The target was a DUF2508 domain-containing protein from Kroppenstedtia.

Target sequence: MGLRFFSREKDCKSRFEEIRDEMNATRREWERTKEQLDHLTDPDLVDSAIYRLNSLEKRCVFLMKELKAKEAK

Starting binder: SAELAREILQELLRLRRALIFTVLNGDPPEKVIAESKAALRFVRENPGKFGARDRRRVEATAAVLGEFVEVLE

A model of the two together, with the target as the first chain:
């Protein structure tokens, strides 16, 4: 062991920080997808973009439920 | 009509985005929840206003908004 530490512990995020980071990443992907949608005309591509947006937001719903479950403890 | 469907989809997407930002910023969500419930009521009360593809898009988008509202209430 000596003078050497594994710095893994300093790089660990709390679960709350992980959820916030994931929500921000999901929001950024949502913004990119929304910009694409605004320029689409093909009906199958429009459907795809809308369902992608819905999928991204379902991830946010899951993350928020996880936050609420931890608070209830 | 197609114009109505597009308007409703944009409003639903705007409201979902606004709810994400209330959570990320730590803002009280009550105003956006109230607006979201009004939009959901409109969709529920106007089922014959859309063609089949637009109806599926609107209903799927509204369902996700409803889940967001339920989690945040």

All the structures and binding effects here came from computation rather than measurement.

Trial 1 made Q10E, R56L and V64S in the starting binder. Q10 had hydrogen-bonded to target K34, R56 had grazed target Y51, and V64 had rested against target N54, E57 and K58. Predicted affinity fell relative to the start. E10 formed a salt bridge with K34 but sat near the target's like-charged D38, L56 made no lasting contact, and S64 hydrogen-bonded to E57 but left K58. Repulsion and reduced packing may have outweighed the new polar bonds.

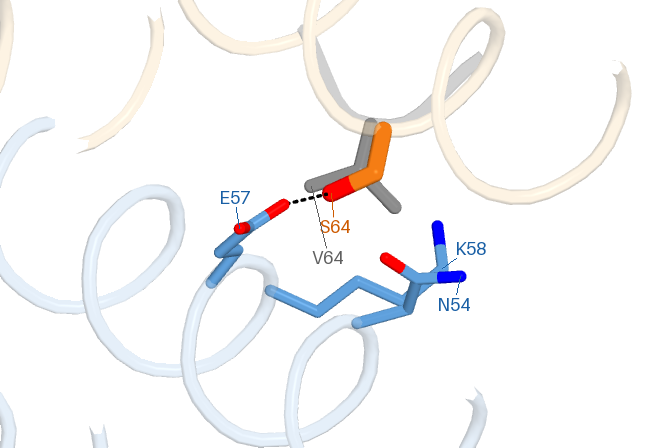
V64S beside target N54, E57 and K58, with the old side chain gray, the new one orange and target residues blue. The close-ups each come from a single predicted structure, whose polar contacts are dashed; a bond that most other predictions lack is treated as absent in the text.

Trial 2 introduced F68M and E73Q. In helix 3, F68 had lain against target E57, C60, V61 and M64, while the terminal E73 only brushed target K68. Modelled with the target, the variant was seemingly a stronger binder, and it became the best design so far. M68 kept all those partners except C60, and Q73 stayed peripheral. Flexible methionine may have fitted this largely nonpolar patch more easily, though removing the terminal charge could also have helped.

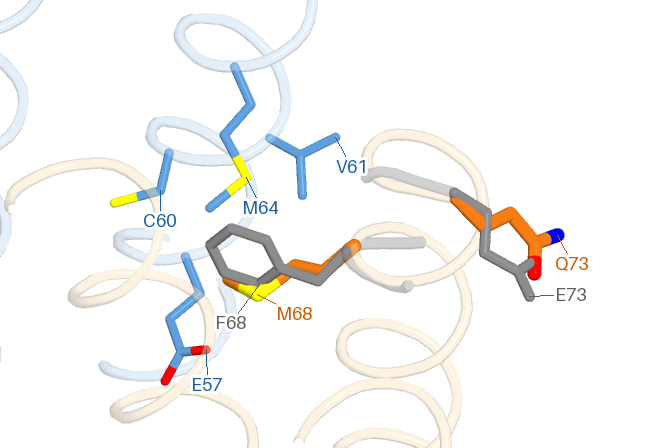
F68M and E73Q, with target E57, C60, V61 and M64.

Trial 3 combined L19K, R53T and R57M. L19 had only skimmed target M64. Both helix 3 arginines had formed salt bridges with target D47 and hydrogen bonds to the target's P43 backbone, and R53 also paired with target D44. The set appeared highly unfavorable to predicted binding. No reliable complex emerged, so the new contacts were unknown. Losing both positive charges opposite an acidic patch was one plausible cause, and charging the hydrophobic position 19 was another.

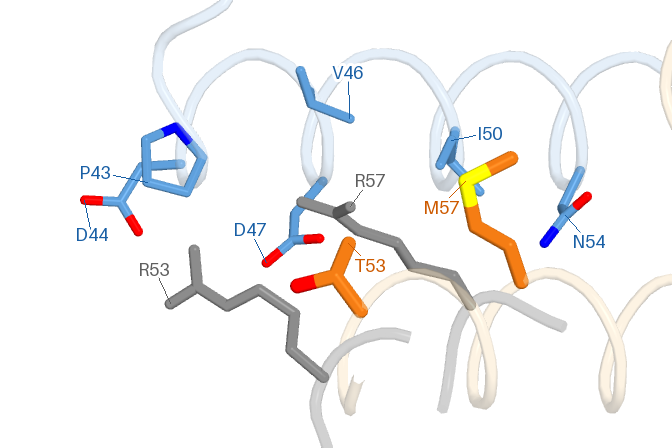
R57M and R53T laid onto the earlier design's pose, near target P43, D44 and D47.

Trial 4 tried R17Y, R57W and E67D. R17 had contacted target W30 and paired with target E31, R57 had reached target P43, V46, D47 and I50, and E67 had met target K58 and V61. Predicted affinity dropped sharply relative to the best design so far. Y17 shifted to target R27, W57 kept its neighbors but had only a hydrogen bond in place of the D47 salt bridge, and the shorter D67 retained just its charge pair with K58. Weaker electrostatics and tryptophan's bulk may both have contributed.

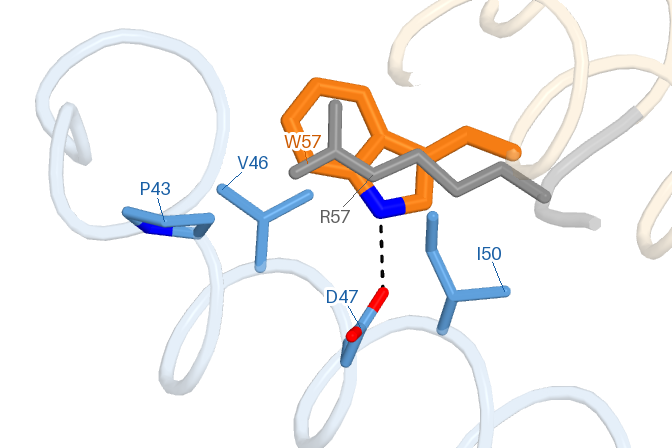
R57W against target P43, V46, D47 and I50.

Trial 5 made R17K and L19F in helix 1, where R17 had engaged target W30 and E31 and L19 lay at the fringe of target M64. The modelled variant looked a much weaker binder. K17 stayed on W30 but lost the E31 salt bridge, F19 gained nothing, and binder L72 came off M64. Lysine may have lacked the reach for E31, or the ring may have disturbed the binder's own packing.

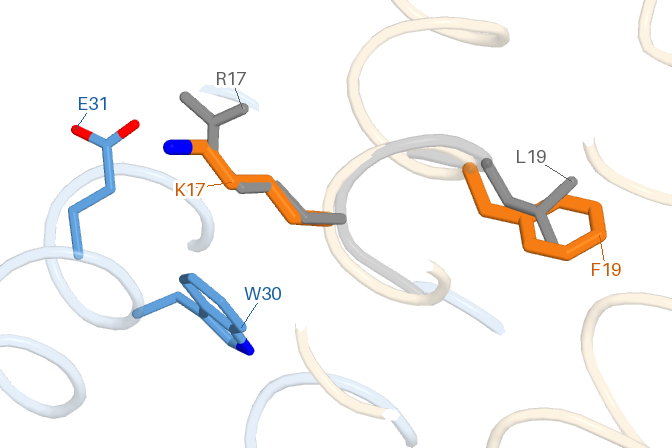
R17K and L19F, with target W30 and E31.

Trial 6 paired R16P with L72I. R16 had hydrogen-bonded to target N54 and formed a salt bridge with target E57, and L72 had touched target M64. In the model, these substitutions seemed very damaging to binding, and the binder found no dependable position. Proline was the likelier cause, since it lacks the backbone NH needed in the middle of a helix.

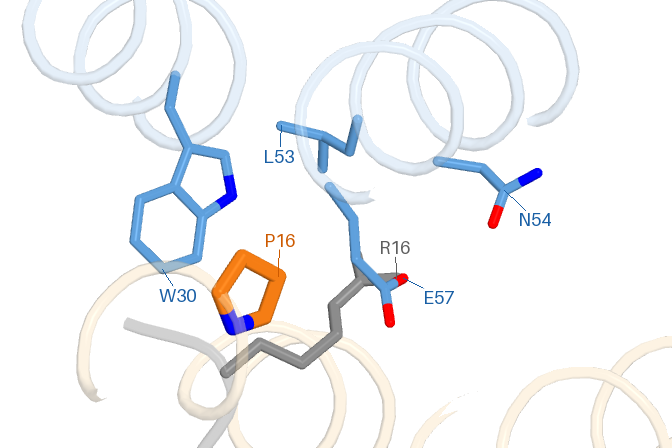
R16P near target W30, L53, N54 and E57.

Trial 7 enlarged three helix 3 residues with A60M, T61I and L72F. A60 had grazed target N54, T61 had grazed both N54 and target I50, and L72 had leaned on target M64. Computed affinity fell. M60 reached target Y51 and made a backbone hydrogen bond to N54, I61 met I50, and F72 stayed on M64, but binder M68 lost target V61. The extra bulk may have nudged the helix out of its fit.

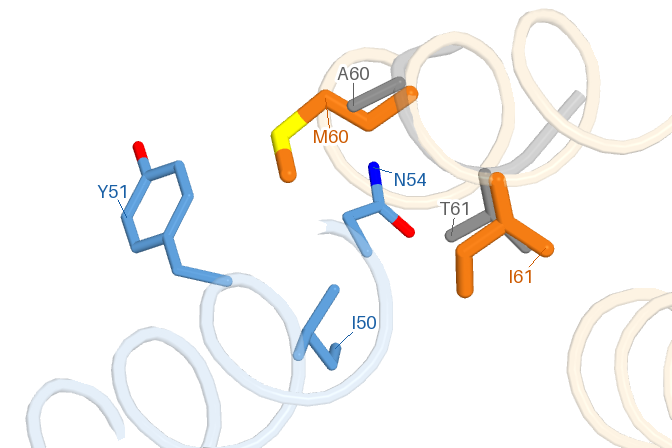
A60M and T61I beside target I50, Y51 and N54.

Trial 8 tested L9T, F21Q and E67W. L9 had brushed target I50, F21 had lain on target R27, and E67 had contacted target V61 and K58, forming a salt bridge with the latter. The modelled variant seemed no different as a binder, and the trial 2 design was kept. T9 and Q21 made no steady contacts, while W67 still covered K58 and V61. Its broad ring may have offset the losses, or those contacts mattered little.

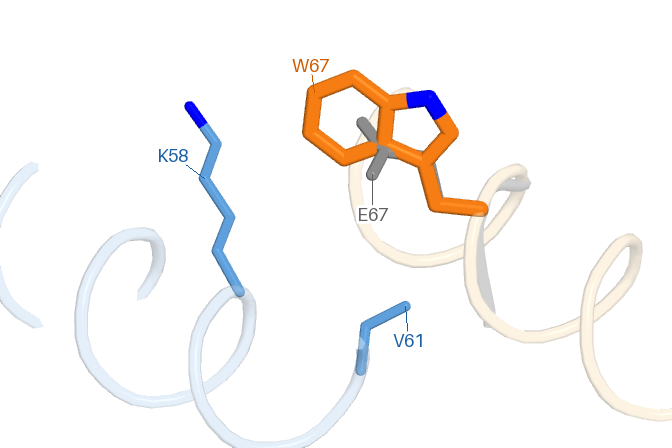
E67W against target K58 and V61.

Trial 9 brought in L9K, L19R and R53S. The leucines had only marginal contact with target I50 and M64, respectively, whereas R53 had engaged target P43, D44 and D47. The combination appeared strongly unfavorable to predicted binding, with no credible bound arrangement. As in trial 3, a charge at position 19 came together with the loss of R53, so their effects could not be separated. Charging two leucines may also have destabilized the binder's fold.

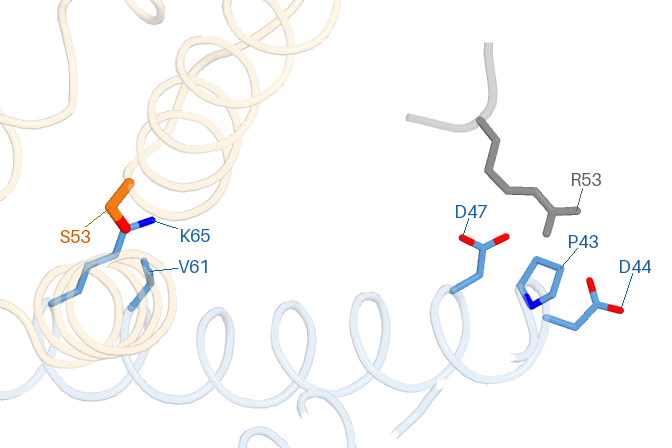
R53S laid onto the earlier design's pose, with target P43, D44, D47, V61 and K65.

Trial 10 made R6Y, R16A and T61S. R6 had no stable target partner, R16 had bonded to target N54 and E57, and T61 had skimmed target I50 and N54. Predicted affinity rose greatly, making this the best design so far. Y6 remained unengaged, A16 simply rested on E57, and S61 now hydrogen-bonded to N54. Along helix 1, L9, R17 and I20 gained packing with target I50, E31 and M23, respectively. Trimming the long arginine perhaps let the helices settle together, although no substitution was tested alone.

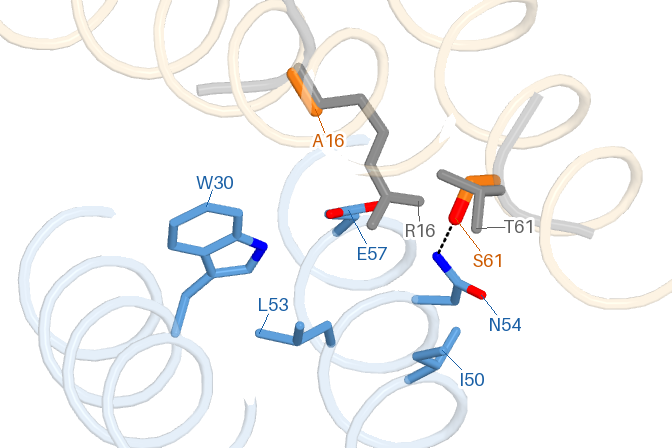
R16A and T61S among target W30, I50, L53, N54 and E57.

Trial 11 applied R17Y and S61L to that design. R17 had lain across target W30 and E31, with a salt bridge to E31, and S61 had hydrogen-bonded to target N54. The modelled variant bound about equally well and was not kept. Y17 contacted W30 and hydrogen-bonded to E31 and target R27, while L61 packed against N54 and target I50. Each seemed to replace what it lost. Unlike in trial 4, this tyrosine kept hold of E31.

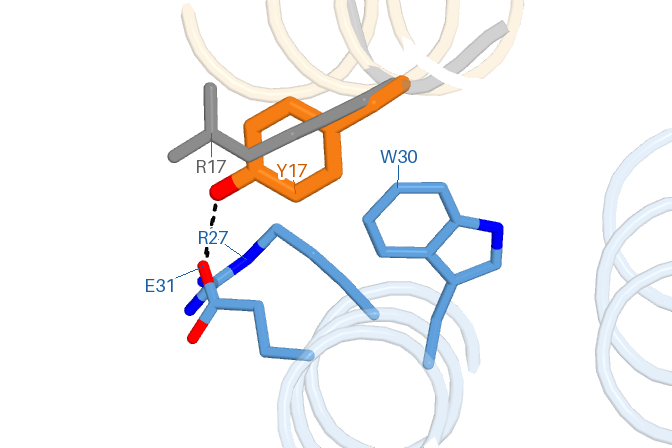
R17Y beside target R27, W30 and E31.

Trial 12 combined L24F, A60I and V71F. L24 had contacted target R20, M23, N24 and R27, A60 had grazed target N54, and V71 had sat among target M64, K65 and K68. The changes seemed highly unfavorable to computed binding. F71 kept its neighbors and I60 packed against N54 and target Y51, but F24 lost R20 and R27, and binder I20 came away from M23 and R27. The larger side chains probably wedged the interface apart.

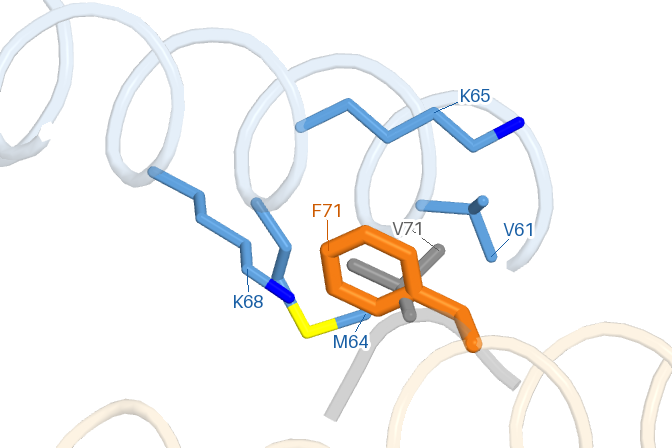
V71F among target V61, M64, K65 and K68.

Trial 13 tried K31R, F50L and S61T. K31 in helix 2 and F50 in a loop had no regular target contacts, and S61 had bonded to target N54. Predicted affinity stayed level, leaving the trial 10 design in place. R31 and L50 remained unengaged, and T61 preserved the hydrogen bond. That suggested the return to threonine cost little, and that T61S was not the main source of the earlier gain.

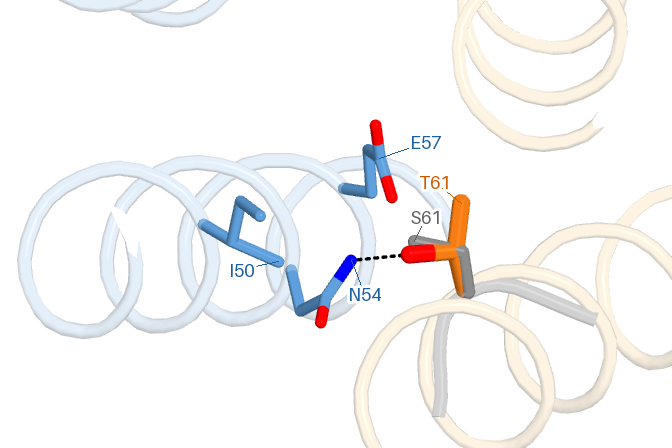
S61T near target I50, N54 and E57.

Trial 14 paired R57N with S61T. R57 had engaged target P43, V46 and I50 and formed a salt bridge with target D47, while S61 had bonded to target N54. The modelled variant was seemingly no stronger or weaker, and was not adopted. N57 hydrogen-bonded to D47 and still touched I50, and T61 held N54. A compact polar residue apparently sufficed at 57 while binder R53 still served the acidic patch.

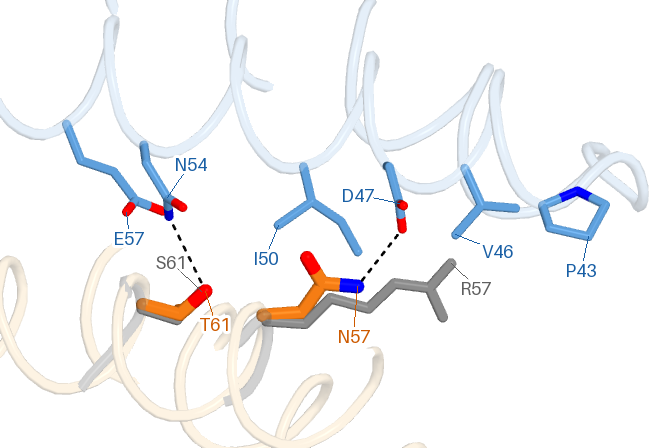
R57N and S61T, with target P43, V46, D47, I50 and N54.

Trial 15 made A16G and R53N. A16 had touched target E57, and R53 had bound target P43, D44 and D47. The pair seemed inconsequential for predicted binding, so the best design so far stood. Neither new residue made a lasting contact, but binder R56 picked up a salt bridge to D47 and a hydrogen bond to target Y51. This neighboring arginine may have compensated, which made the loss of R53 alone a less convincing explanation for trials 3 and 9.

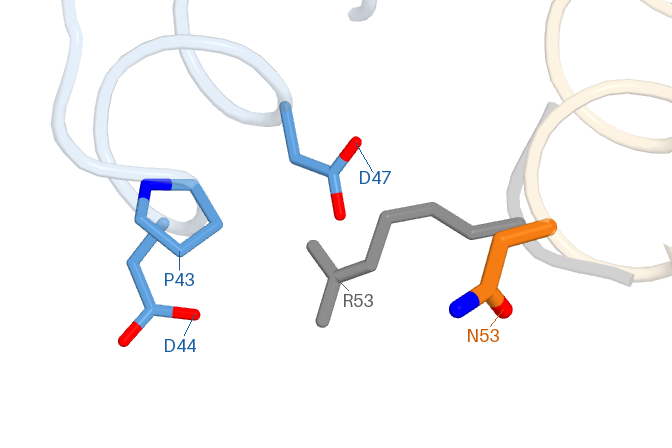
R53N near target P43, D44 and D47.

Trial 16 introduced A16L and L19H, where A16 had rested on target E57 and L19 had skimmed target M64. Computed affinity declined. L16 reached target W30 as well as E57, and H19 stayed marginal. However, binder L9, Q10 and L13 lost their contacts with target I50, K34 and L53, respectively. Leucine may have propped helix 1 away from the target, though histidine could also have unsettled it.

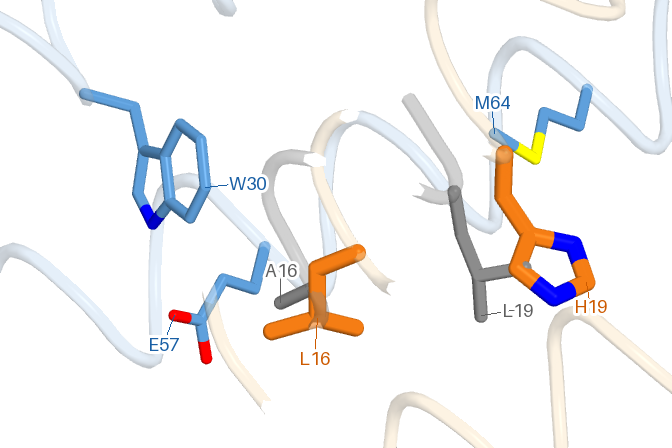
A16L and L19H, with target W30, E57 and M64.

Trial 17 combined A16L, V64N and M68H. All three old residues had contacted target E57, and M68 also covered target V61 and M64. The modelled variant appeared a far weaker binder and had no trustworthy pose. Polar replacements probably spoiled the hydrophobic face of helix 3, perhaps compounded by crowding at position 16.

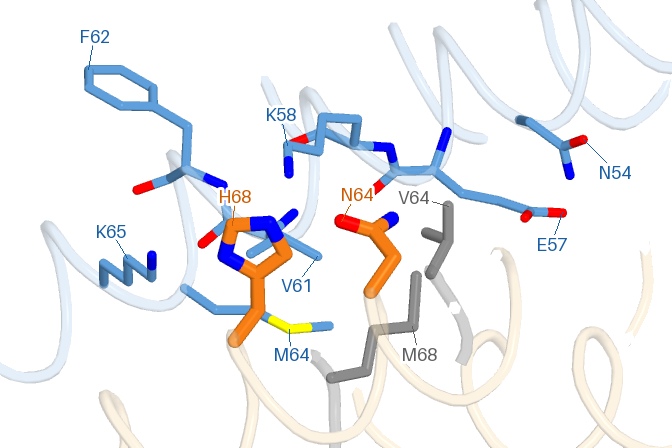
M68H and V64N laid onto the earlier design's pose, near target E57, K58, V61 and M64.

The best design overall came from trial 10 and carried R6Y, R16A, T61S, F68M and E73Q. It was predicted to bind far better than the start.

Final binder: SAELAYEILQELLRLARALIFTVLNGDPPEKVIAESKAALRFVRENPGKFGARDRRRVEASAAVLGEMVEVLQ

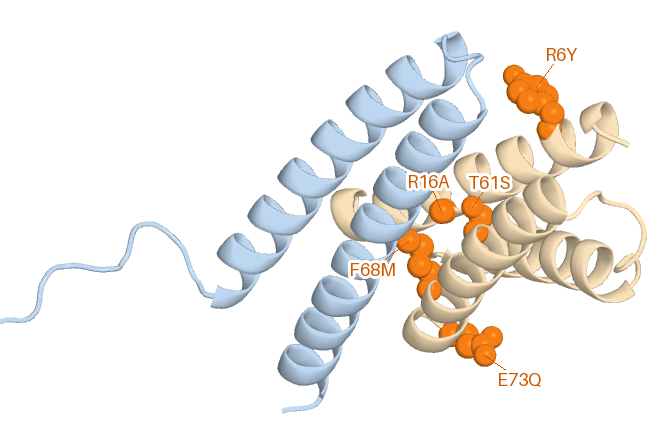
The whole final complex, with the target pale blue, the binder pale orange and the changed side chains as orange spheres.

For this target, the predictions favored a close-fitting hydrophobic face on helices 1 and 3. Binder L13 sat against target W30, K34 and L53, while binder I20, V23 and L24 covered the region around target M23 and R27. Binder V64, M68, V71 and L72 followed the target helix from E57 to K68. Position 16 did best small, and position 61 accepted serine, threonine or leucine opposite target N54.

Around that face, the models favored arginine near target D44 and D47, although either binder R53 or R57 could become asparagine while the other remained. Position 17 suited arginine, or tyrosine when it reached target E31. Binder Q10 and E67 met target K34 and K58, though tryptophan was tolerated at 67.

The changes to avoid, mostly judged in combination, were proline in helix 1, replacing L19, extra bulk at 24, 60 or 71, polar residues at 64 and 68, and removing R53 and R57 together. Added contacts or salt bridges did not by themselves raise predicted affinity.